# Mutating a minibinder against a Rhodoluna protein

The binder covered a patch of strands and loops on an unannotated protein from Rhodoluna, where aromatic and aliphatic side chains lay among charged ones. All structures were predicted, and all changes in binding were computed from them rather than measured.

Target: MKIARRYLGCVALVSCLPILTSPAAQAVNAPLPMLSFASPLEPPIKLINQYRQPNSDYSAGHRGVDYLAKIGQKVLSPADGQVWFSGKVVNRYLISISHAGNYLSEFEPLCSDLKKGERVSKGQEIGRVCSADASYVPHCETATCLHFSLRNSGSYLSPLVLIGELNPSRLLPLEN

Starting minibinder, 63 residues: QSIEARIEAMIRRSLRERGGKFTAAELEEAQKDPRVAQVLARMEAEGKIWFDAEEEALRAVKQ

This is the structural model for those sequences.
Amino acid sequence: MKIARRYLGCVALVSCLPILTSPAAQAVNAPLPMLSFASPLEPPIKLINQYRQPNSDYSAGHRGVDYLAKIGQKVLSPADGQVWFSGKVVNRYLISISHAGNYLSEFEPLCSDLKKGERVSKGQEIGRVCSADASYVPHCETATCLHFSLRNSGSYLSPLVLIGELNPSRLLPLEN
Amino acid sequence: QSIEARIEAMIRRSLRERGGKFTAAELEEAQKDPRVAQVLARMEAEGKIWFDAEEEALRAVKQ
């Protein structure tokens, strides 16, 4: 959790002006909104592959988490945002969504009618898990999976860092 | 040299000529040839190219 240790520290500079000095001081007294993610799938949720910091191999398949999924399963936006990319890449469809704080979420394989520039709300259906072409190397060997990756200002991190809704005791063991 | 290797060499040359990337539109046009599409899928599976969603481009991995 790289940024969790700074939640209260970031407001020290602008934060704790006396409440009675101005409306801005009252705004600073409100909890600062933090980006949090809802799960992109409805329960039950099964994590198949955890995020792992790859060495120097860079592809969407190496820098995210994989959830067990079914063809046609609804995928939900994890937060308010705007579609950044929606289309076919090589052999599968994917969508990416920009969120506050310079976050970019990505989902594949996912078929969507949404187009670049469309706004989405947290929990809004953004598409459904769909088949990829035969040449696609699935993230799960024997099952359909939804791959979910997250970038912040260009750097990958686990999307689970922002999901406060997951209960670790409800996660199934990795099957590989 | 196999035909697939020749196509890969042409793809690599075309990427170099375009600053190391294909835009999403250029990728769509290139994939109209099924032999190019097959080689692109193999190159991606081998980690030689990757899609940068932030840039909306298919990029070469530096060698």
């Amino acid at each position: 959790m790289k940024i969790a240790r700074r939640y209260l520290g970031c407001v020290a500079l602008v934060s704790c002006l006396p409440i009675l000095t101005s409306p801005a001081a009252q705004a600073v007294n409100a909890p600062l909104p933090m980006l949090s993610f809802a799960s992109p799938l409805e329960p039950p949720i099964k994590l198949i592959n955890q995020y792992r910091q790859p060495n120097s191999d860079y592809s969407a398949g190496h820098r995210g988490v994989d959830y067990l999924a079914k063809i046609g399963q609804k995928v939900l936006s994890p937060a308010d945002g705007q579609v950044w990319f929606s289309g076919k890449v090589v052999n599968r469809y994917l969508i990416s969504i920009s969120h506050a704080g310079n976050y970019l979420s990505e989902f594949e394989p996912l078929c969507s009618d949404l187009k670049k520039g469309e706004r989405v709300s947290k929990g809004q259906e953004i598409g459904r898990v769909c088949s990829a072409d035969a040449s696609y190397v699935p993230h799960c060997e024997t099952a359909t999976c939804l791959h979910f990756s997250l970038r912040n200002s260009g750097s990958y991190l686990s999307p689970l860092v922002l999901i406060g809704e997951l209960n670790p005791s409800r996660l199934l063991p990795l099957e590989n | 040299q196999s035909i697939e290797a020749r196509i890969e060499a042409m793809i690599r040359r075309s990427l170099r000529e375009r600053g190391g990337k294909f835009t999403a539109a250029e990728l769509e046009e290139a994939q109209k040839d099924p032999r190019v599409a097959q080689v692109l899928a193999r190159m991606e599976a081998e980690g030689k190219i990757w899609f940068d969603a932030e840039e909306e481009a298919l990029r070469a991995v530096k060698q």

Each mutant was made from, and compared with, the best design so far, called the parent.

Mutant 1. The E44D/E54P mutant probably bound far less strongly than the parent. Binder E44, in helix 3, had formed a salt bridge with target R92, while loop residue E54 had paired with target R151 and hydrogen-bonded through its backbone to target W84. Aspartate has a shorter reach, and proline lacks both charge and a backbone NH. Either could explain why the mutant had no reliable placement on the target.

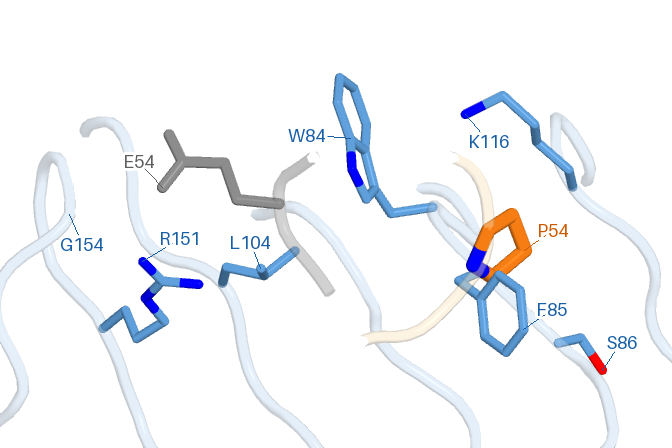
E54P laid onto the parent's pose near target W84, L104 and R151, with the old side chain gray, the new one orange and target residues blue. In every panel, a dashed line is a polar contact in that particular model; only those that persist from model to model count as bonds in the text.

Mutant 2. The computed effect of W50R with E56N was strongly negative for binding. Binder W50, in strand 2, had rested against target Y58, and loop residue E56 had touched target F85 and paired with K116. The mutations removed an aromatic ring and a negative charge together, and no dependable complex emerged to show which mattered.

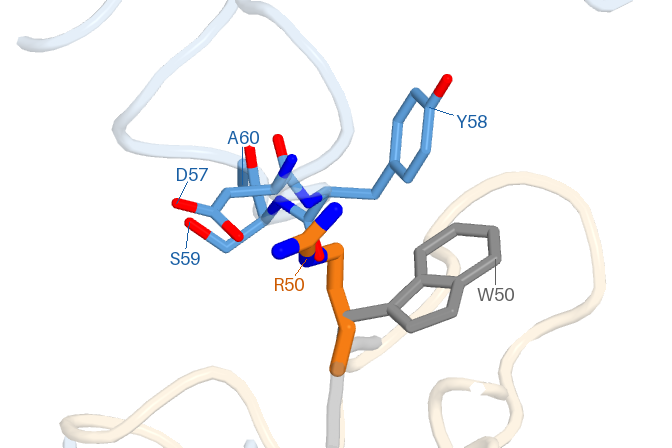
W50R laid onto the parent's pose beside target D57, Y58, S59 and A60.

Mutant 3. After F51I and E56Y, the binder was predicted to hold the target far more loosely, with no clear docking position. Binder F51, in strand 2, had nestled among target F85, V89 and L94. The smaller, branched isoleucine may have filled this hydrophobic site poorly, although the bulky tyrosine at 56 could also have been responsible.

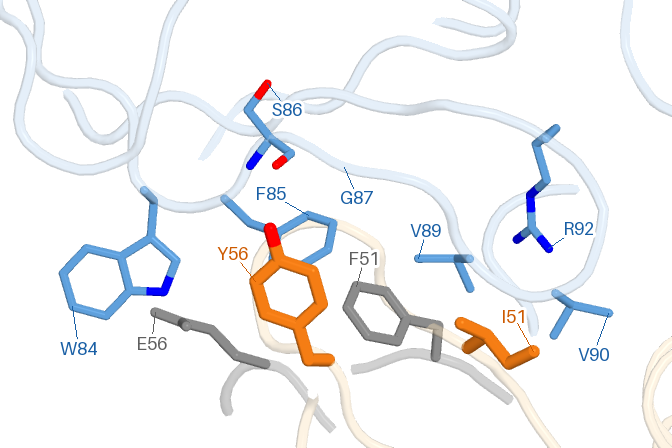
E56Y and F51I laid onto the parent's pose near target W84, F85 and V89.

Mutant 4. According to the model, L40G with E54D probably impaired recognition severely, leaving the binding geometry uncertain. Binder L40 had only grazed target V90, but glycine could have destabilized helix 3. Aspartate kept the charge at 54 on a shorter side chain, which may have reached target R151 less easily.

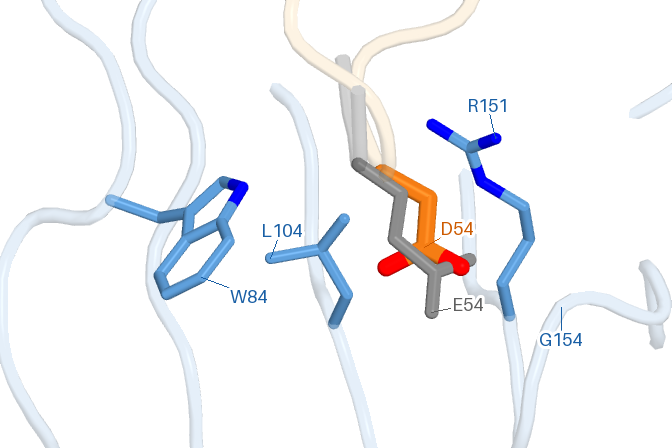
E54D with target W84, L104, R151 and G154.

Mutant 5. The D52A/E54F mutant probably bound much less strongly. Binder D52, in strand 2, and E54 had both formed salt bridges with target R151. Nonpolar replacements took away both acidic partners of this arginine, a plausible reason why no convincing interface was found.

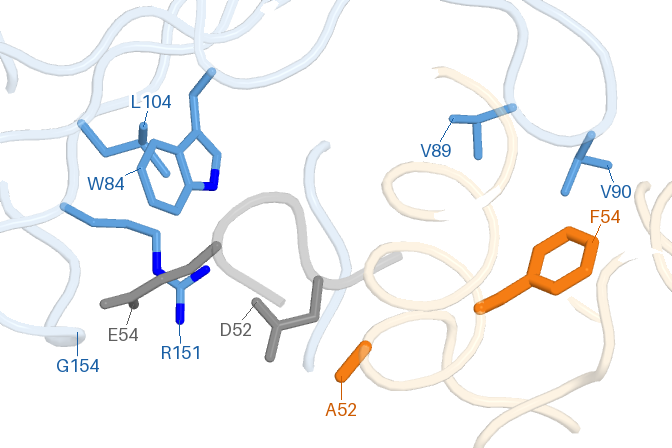
E54F and D52A laid onto the parent's pose near target W84, L104 and R151.

Mutant 6. Computed against the parent, W50R with E56Q was strongly unfavorable for binding and gave no trustworthy placement. As in mutant 2, arginine replaced the binder's ring against target Y58. The repetition suggested that this aromatic contact mattered, but both mutants also put an amide at 56, so W50R was not isolated.

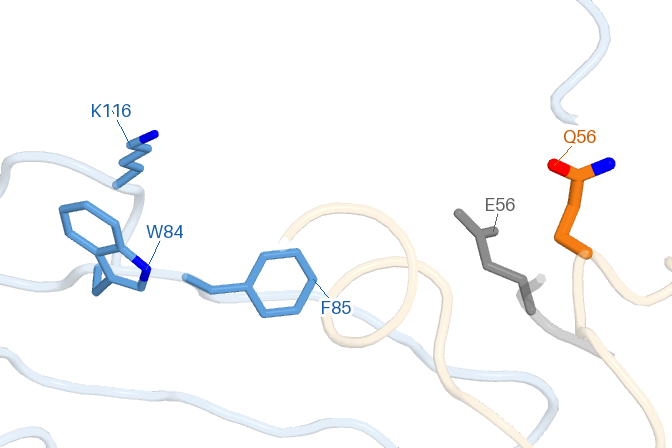
E56Q with target W84, F85 and K116.

Mutant 7. With F51Y and E56W, the binder's predicted hold was far looser, and its position was unresolved. Tyrosine added a hydroxyl to the ring that had lain among target F85, V89 and L94, and burying an unpaired polar group is costly. Tryptophan at 56 might also have crowded target F85.

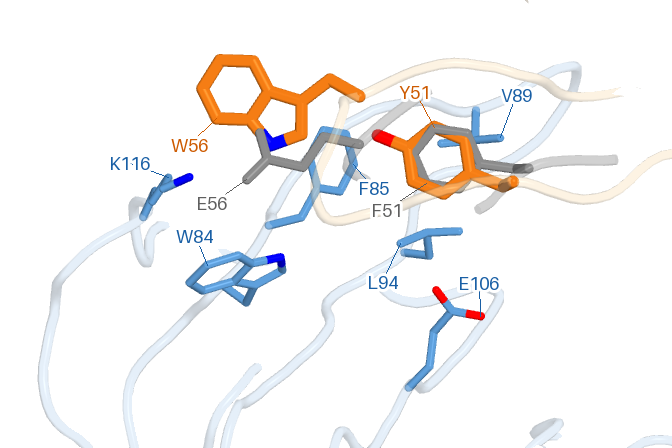
F51Y and E56W with target F85, V89, L94 and K116.

Mutant 8. In the model, E54K with E56Y probably damaged recognition badly. Lysine reversed the charge that had faced target R151, and tyrosine removed the one paired with target K116. Repulsion from the arginine was a reasonable explanation, though there was no reliable complex in which to check it.

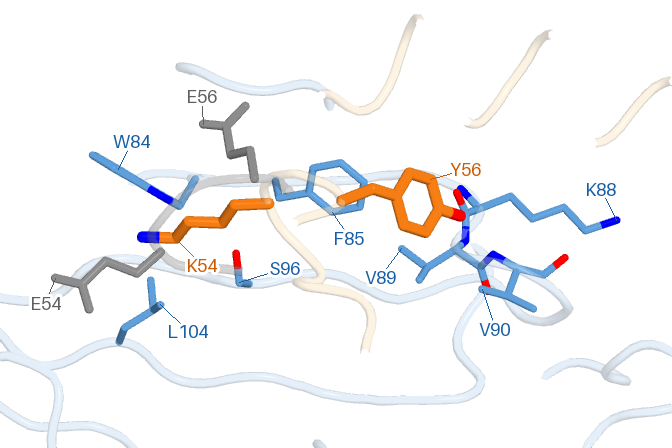
E54K and E56Y laid onto the parent's pose near target W84, F85 and L104.

Mutant 9. The A45T/E54M mutant probably bound far more weakly and could not be placed with confidence. Binder A45, in helix 3, had touched target V137, and threonine is larger and less suited to a helix. Methionine roughly preserved the length of E54 but could not form its salt bridge with target R151.

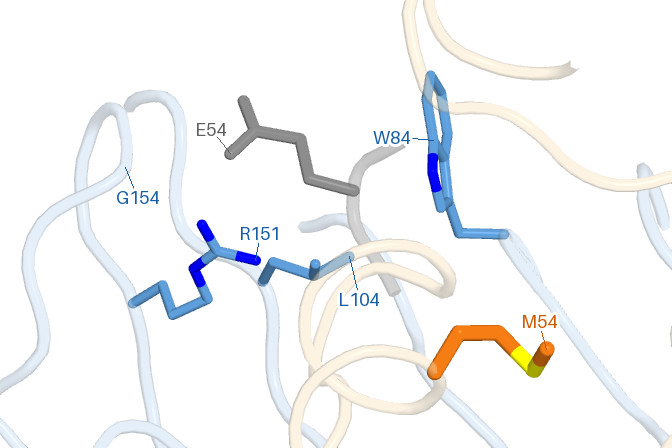
E54M laid onto the parent's pose near target W84, L104 and R151.

Mutant 10. The calculated outcome of F51M with L58M was strongly negative for binding, with no well-defined interface. Binder L58, in strand 3, had merely brushed target V90, so suspicion fell on position 51, where flexible methionine may have substituted poorly for a flat ring. The starting design therefore remained the parent.

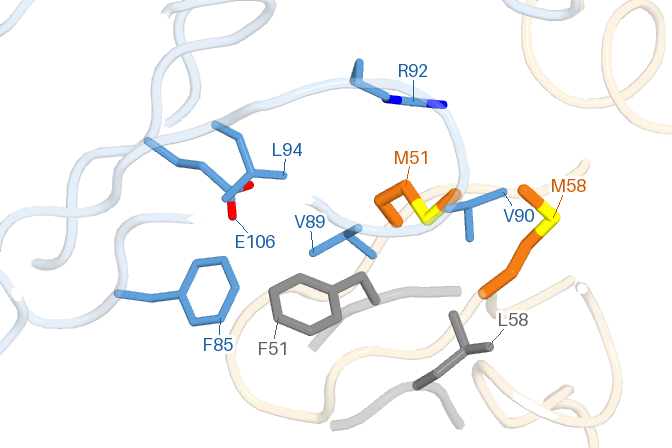
F51M and L58M with target F85, V89, V90 and L94.

Mutant 11. After S14T and E56P, the binder was predicted to hold the target far more tightly, and this mutant became the parent. Binder position 14, in helix 1, had no steady target contact before or after. P56 still lay against target F85 but gave up the salt bridge to K116, which was evidently dispensable here. Elsewhere, binder A24 gained packing against target F85, and binder L40 against target V90. Binder Q31 lost its packing on target V90 but gained a hydrogen bond to the backbone of target K88, while binder A53 lost its backbone hydrogen bond to target W84. Proline restricts the backbone and may have set the loop in a shape that seated the helices better, although its effect was not separated from that of S14T.

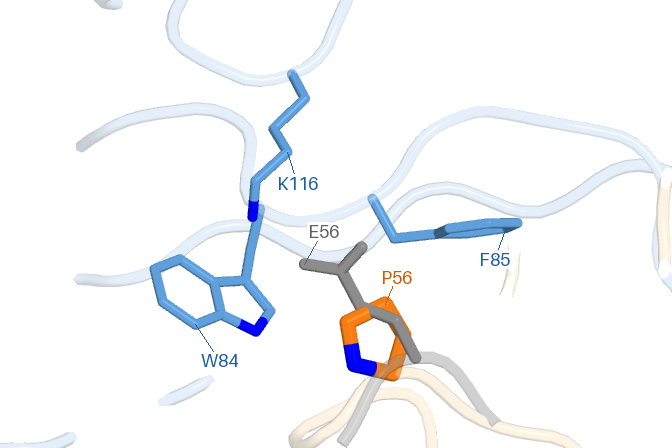
E56P with target W84, F85 and K116.

Mutant 12. The model indicated that D52Y with A53H probably impaired recognition severely. In the new parent, binder D52 paired with target R151, while loop residue A53 lay against target E106 and hydrogen-bonded through its backbone to target S96. The mutant had no credible docking position, perhaps because it lost a salt bridge and put rings where small side chains had fitted.

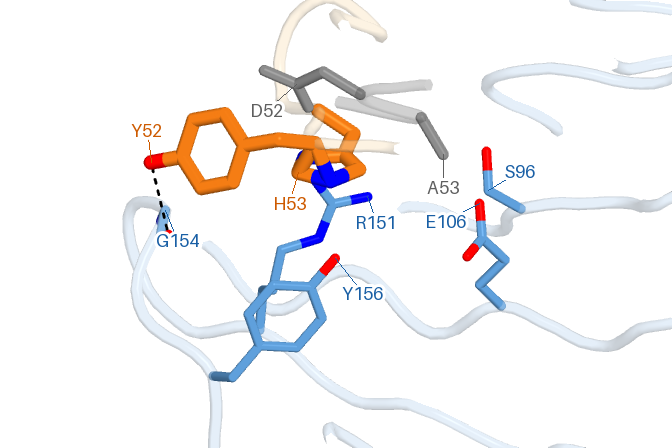
A53H and D52Y with target S96, E106, R151 and Y156.

Mutant 13. The F51Y/A53I mutant probably bound much less strongly, and its placement was unreliable. Tyrosine again brought a hydroxyl to the binder position facing target F85, V89 and L94, while isoleucine may have been too bulky beside target E106. Both ideas fitted earlier mutants, but neither was tested alone.

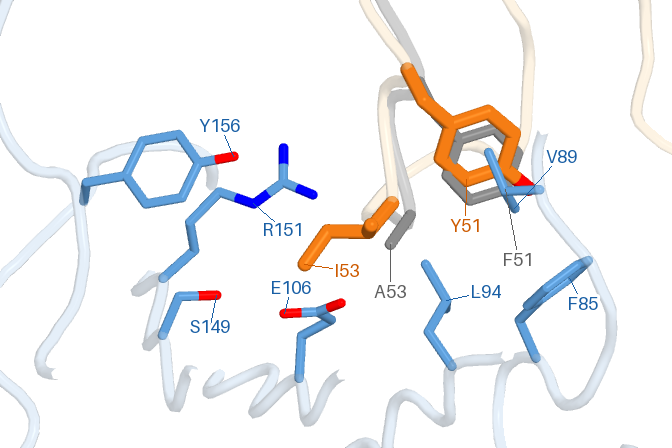
A53I and F51Y with target F85, V89, L94 and E106.

Mutant 14. Computed against the parent, A37R alone was positive for binding, and it was carried forward. Binder A37, in helix 3, had scarcely reached target V90. The new arginine lay near target K88, a like charge that would ordinarily repel it, so the contacts did not explain the gain.

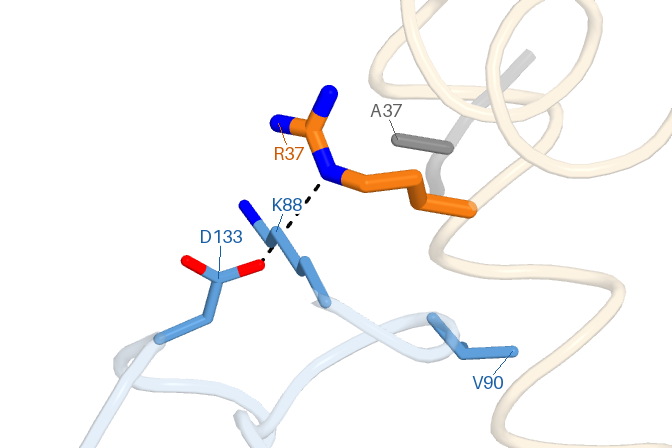
A37R with target K88, V90 and D133.

Mutant 15. After A45V and V61Y, the binder was expected to hold the target more loosely, and the parent was kept. Neither binder position had a steady target contact in that parent. V45 now pressed against target V137, and Y61, in a loop, skimmed target D57, A60 and R63. These additions may not have repaid the cost of a branched residue in helix 3 or a large ring beside a mostly polar patch.

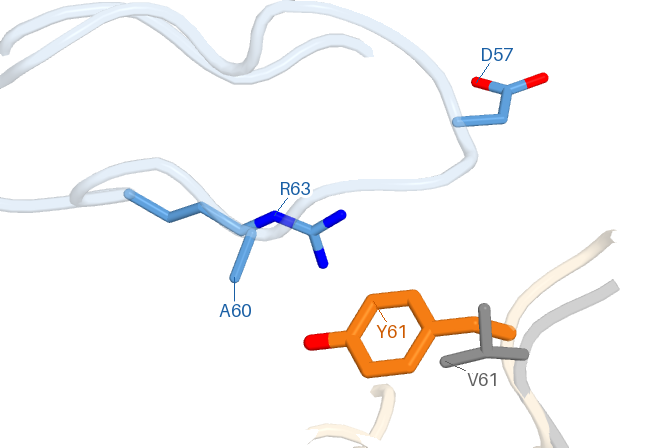
V61Y with target D57, A60 and R63.

Mutant 16. According to the model, E17Q with A30L probably enhanced recognition, and both mutations were retained. Binder positions 17, in helix 1, and 30, in helix 2, made no lasting target contact before or after, but binder V61 gained packing against target Y58. The effect was presumably indirect, perhaps through altered charge or helix packing, and could not be assigned to either mutation.

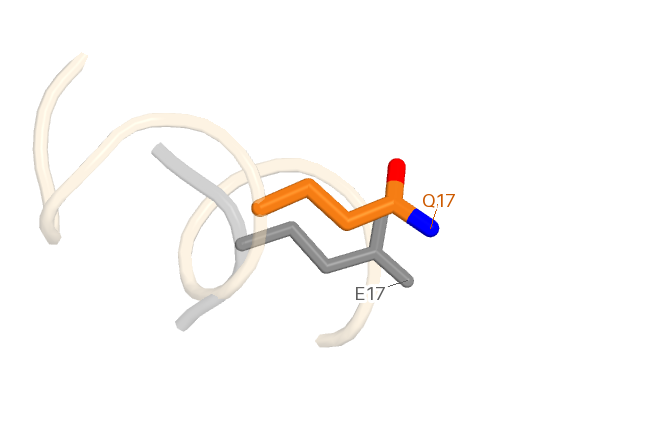
E17Q, with no target residue close enough to be drawn.

The best design was mutant 16, which carried S14T, E17Q, A30L, A37R and E56P and was predicted to bind far better than the starting design.

Final sequence: QSIEARIEAMIRRTLRQRGGKFTAAELEELQKDPRVRQVLARMEAEGKIWFDAEEPALRAVKQ

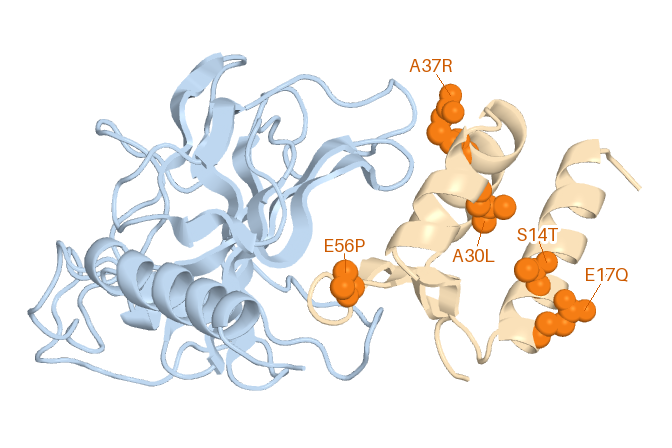
The final complex, with the target pale blue, the binder pale orange and the side chains that differ from the start as orange spheres.

The predictions favored a binder that kept residues 50 to 54 intact: aromatic W50 against target Y58, phenylalanine at 51 among target F85, V89 and L94, a small A53 beside target E106, and acidic D52 and E54 paired with target R151. The backbone of this segment hydrogen-bonded to target S96 and W84. Every mutant that altered it fared far worse, although each carried two mutations, so the individual requirements remained inferences.

Around this core, the favored design placed nonpolar A24, L27 and L40 against target F85, V89 and V90, respectively, and V61 against target Y58. Binder Q31 hydrogen-bonded to the target backbone at K88 and V90, and binder E44 paired with target R92. Predicted gains came from proline at 56 together with T14, from arginine at 37, and from Q17 together with L30. The predictions argued against replacing the aromatic residues at 50 and 51, enlarging residue 53, combining V45 with Y61, or disturbing the acids that faced target R151.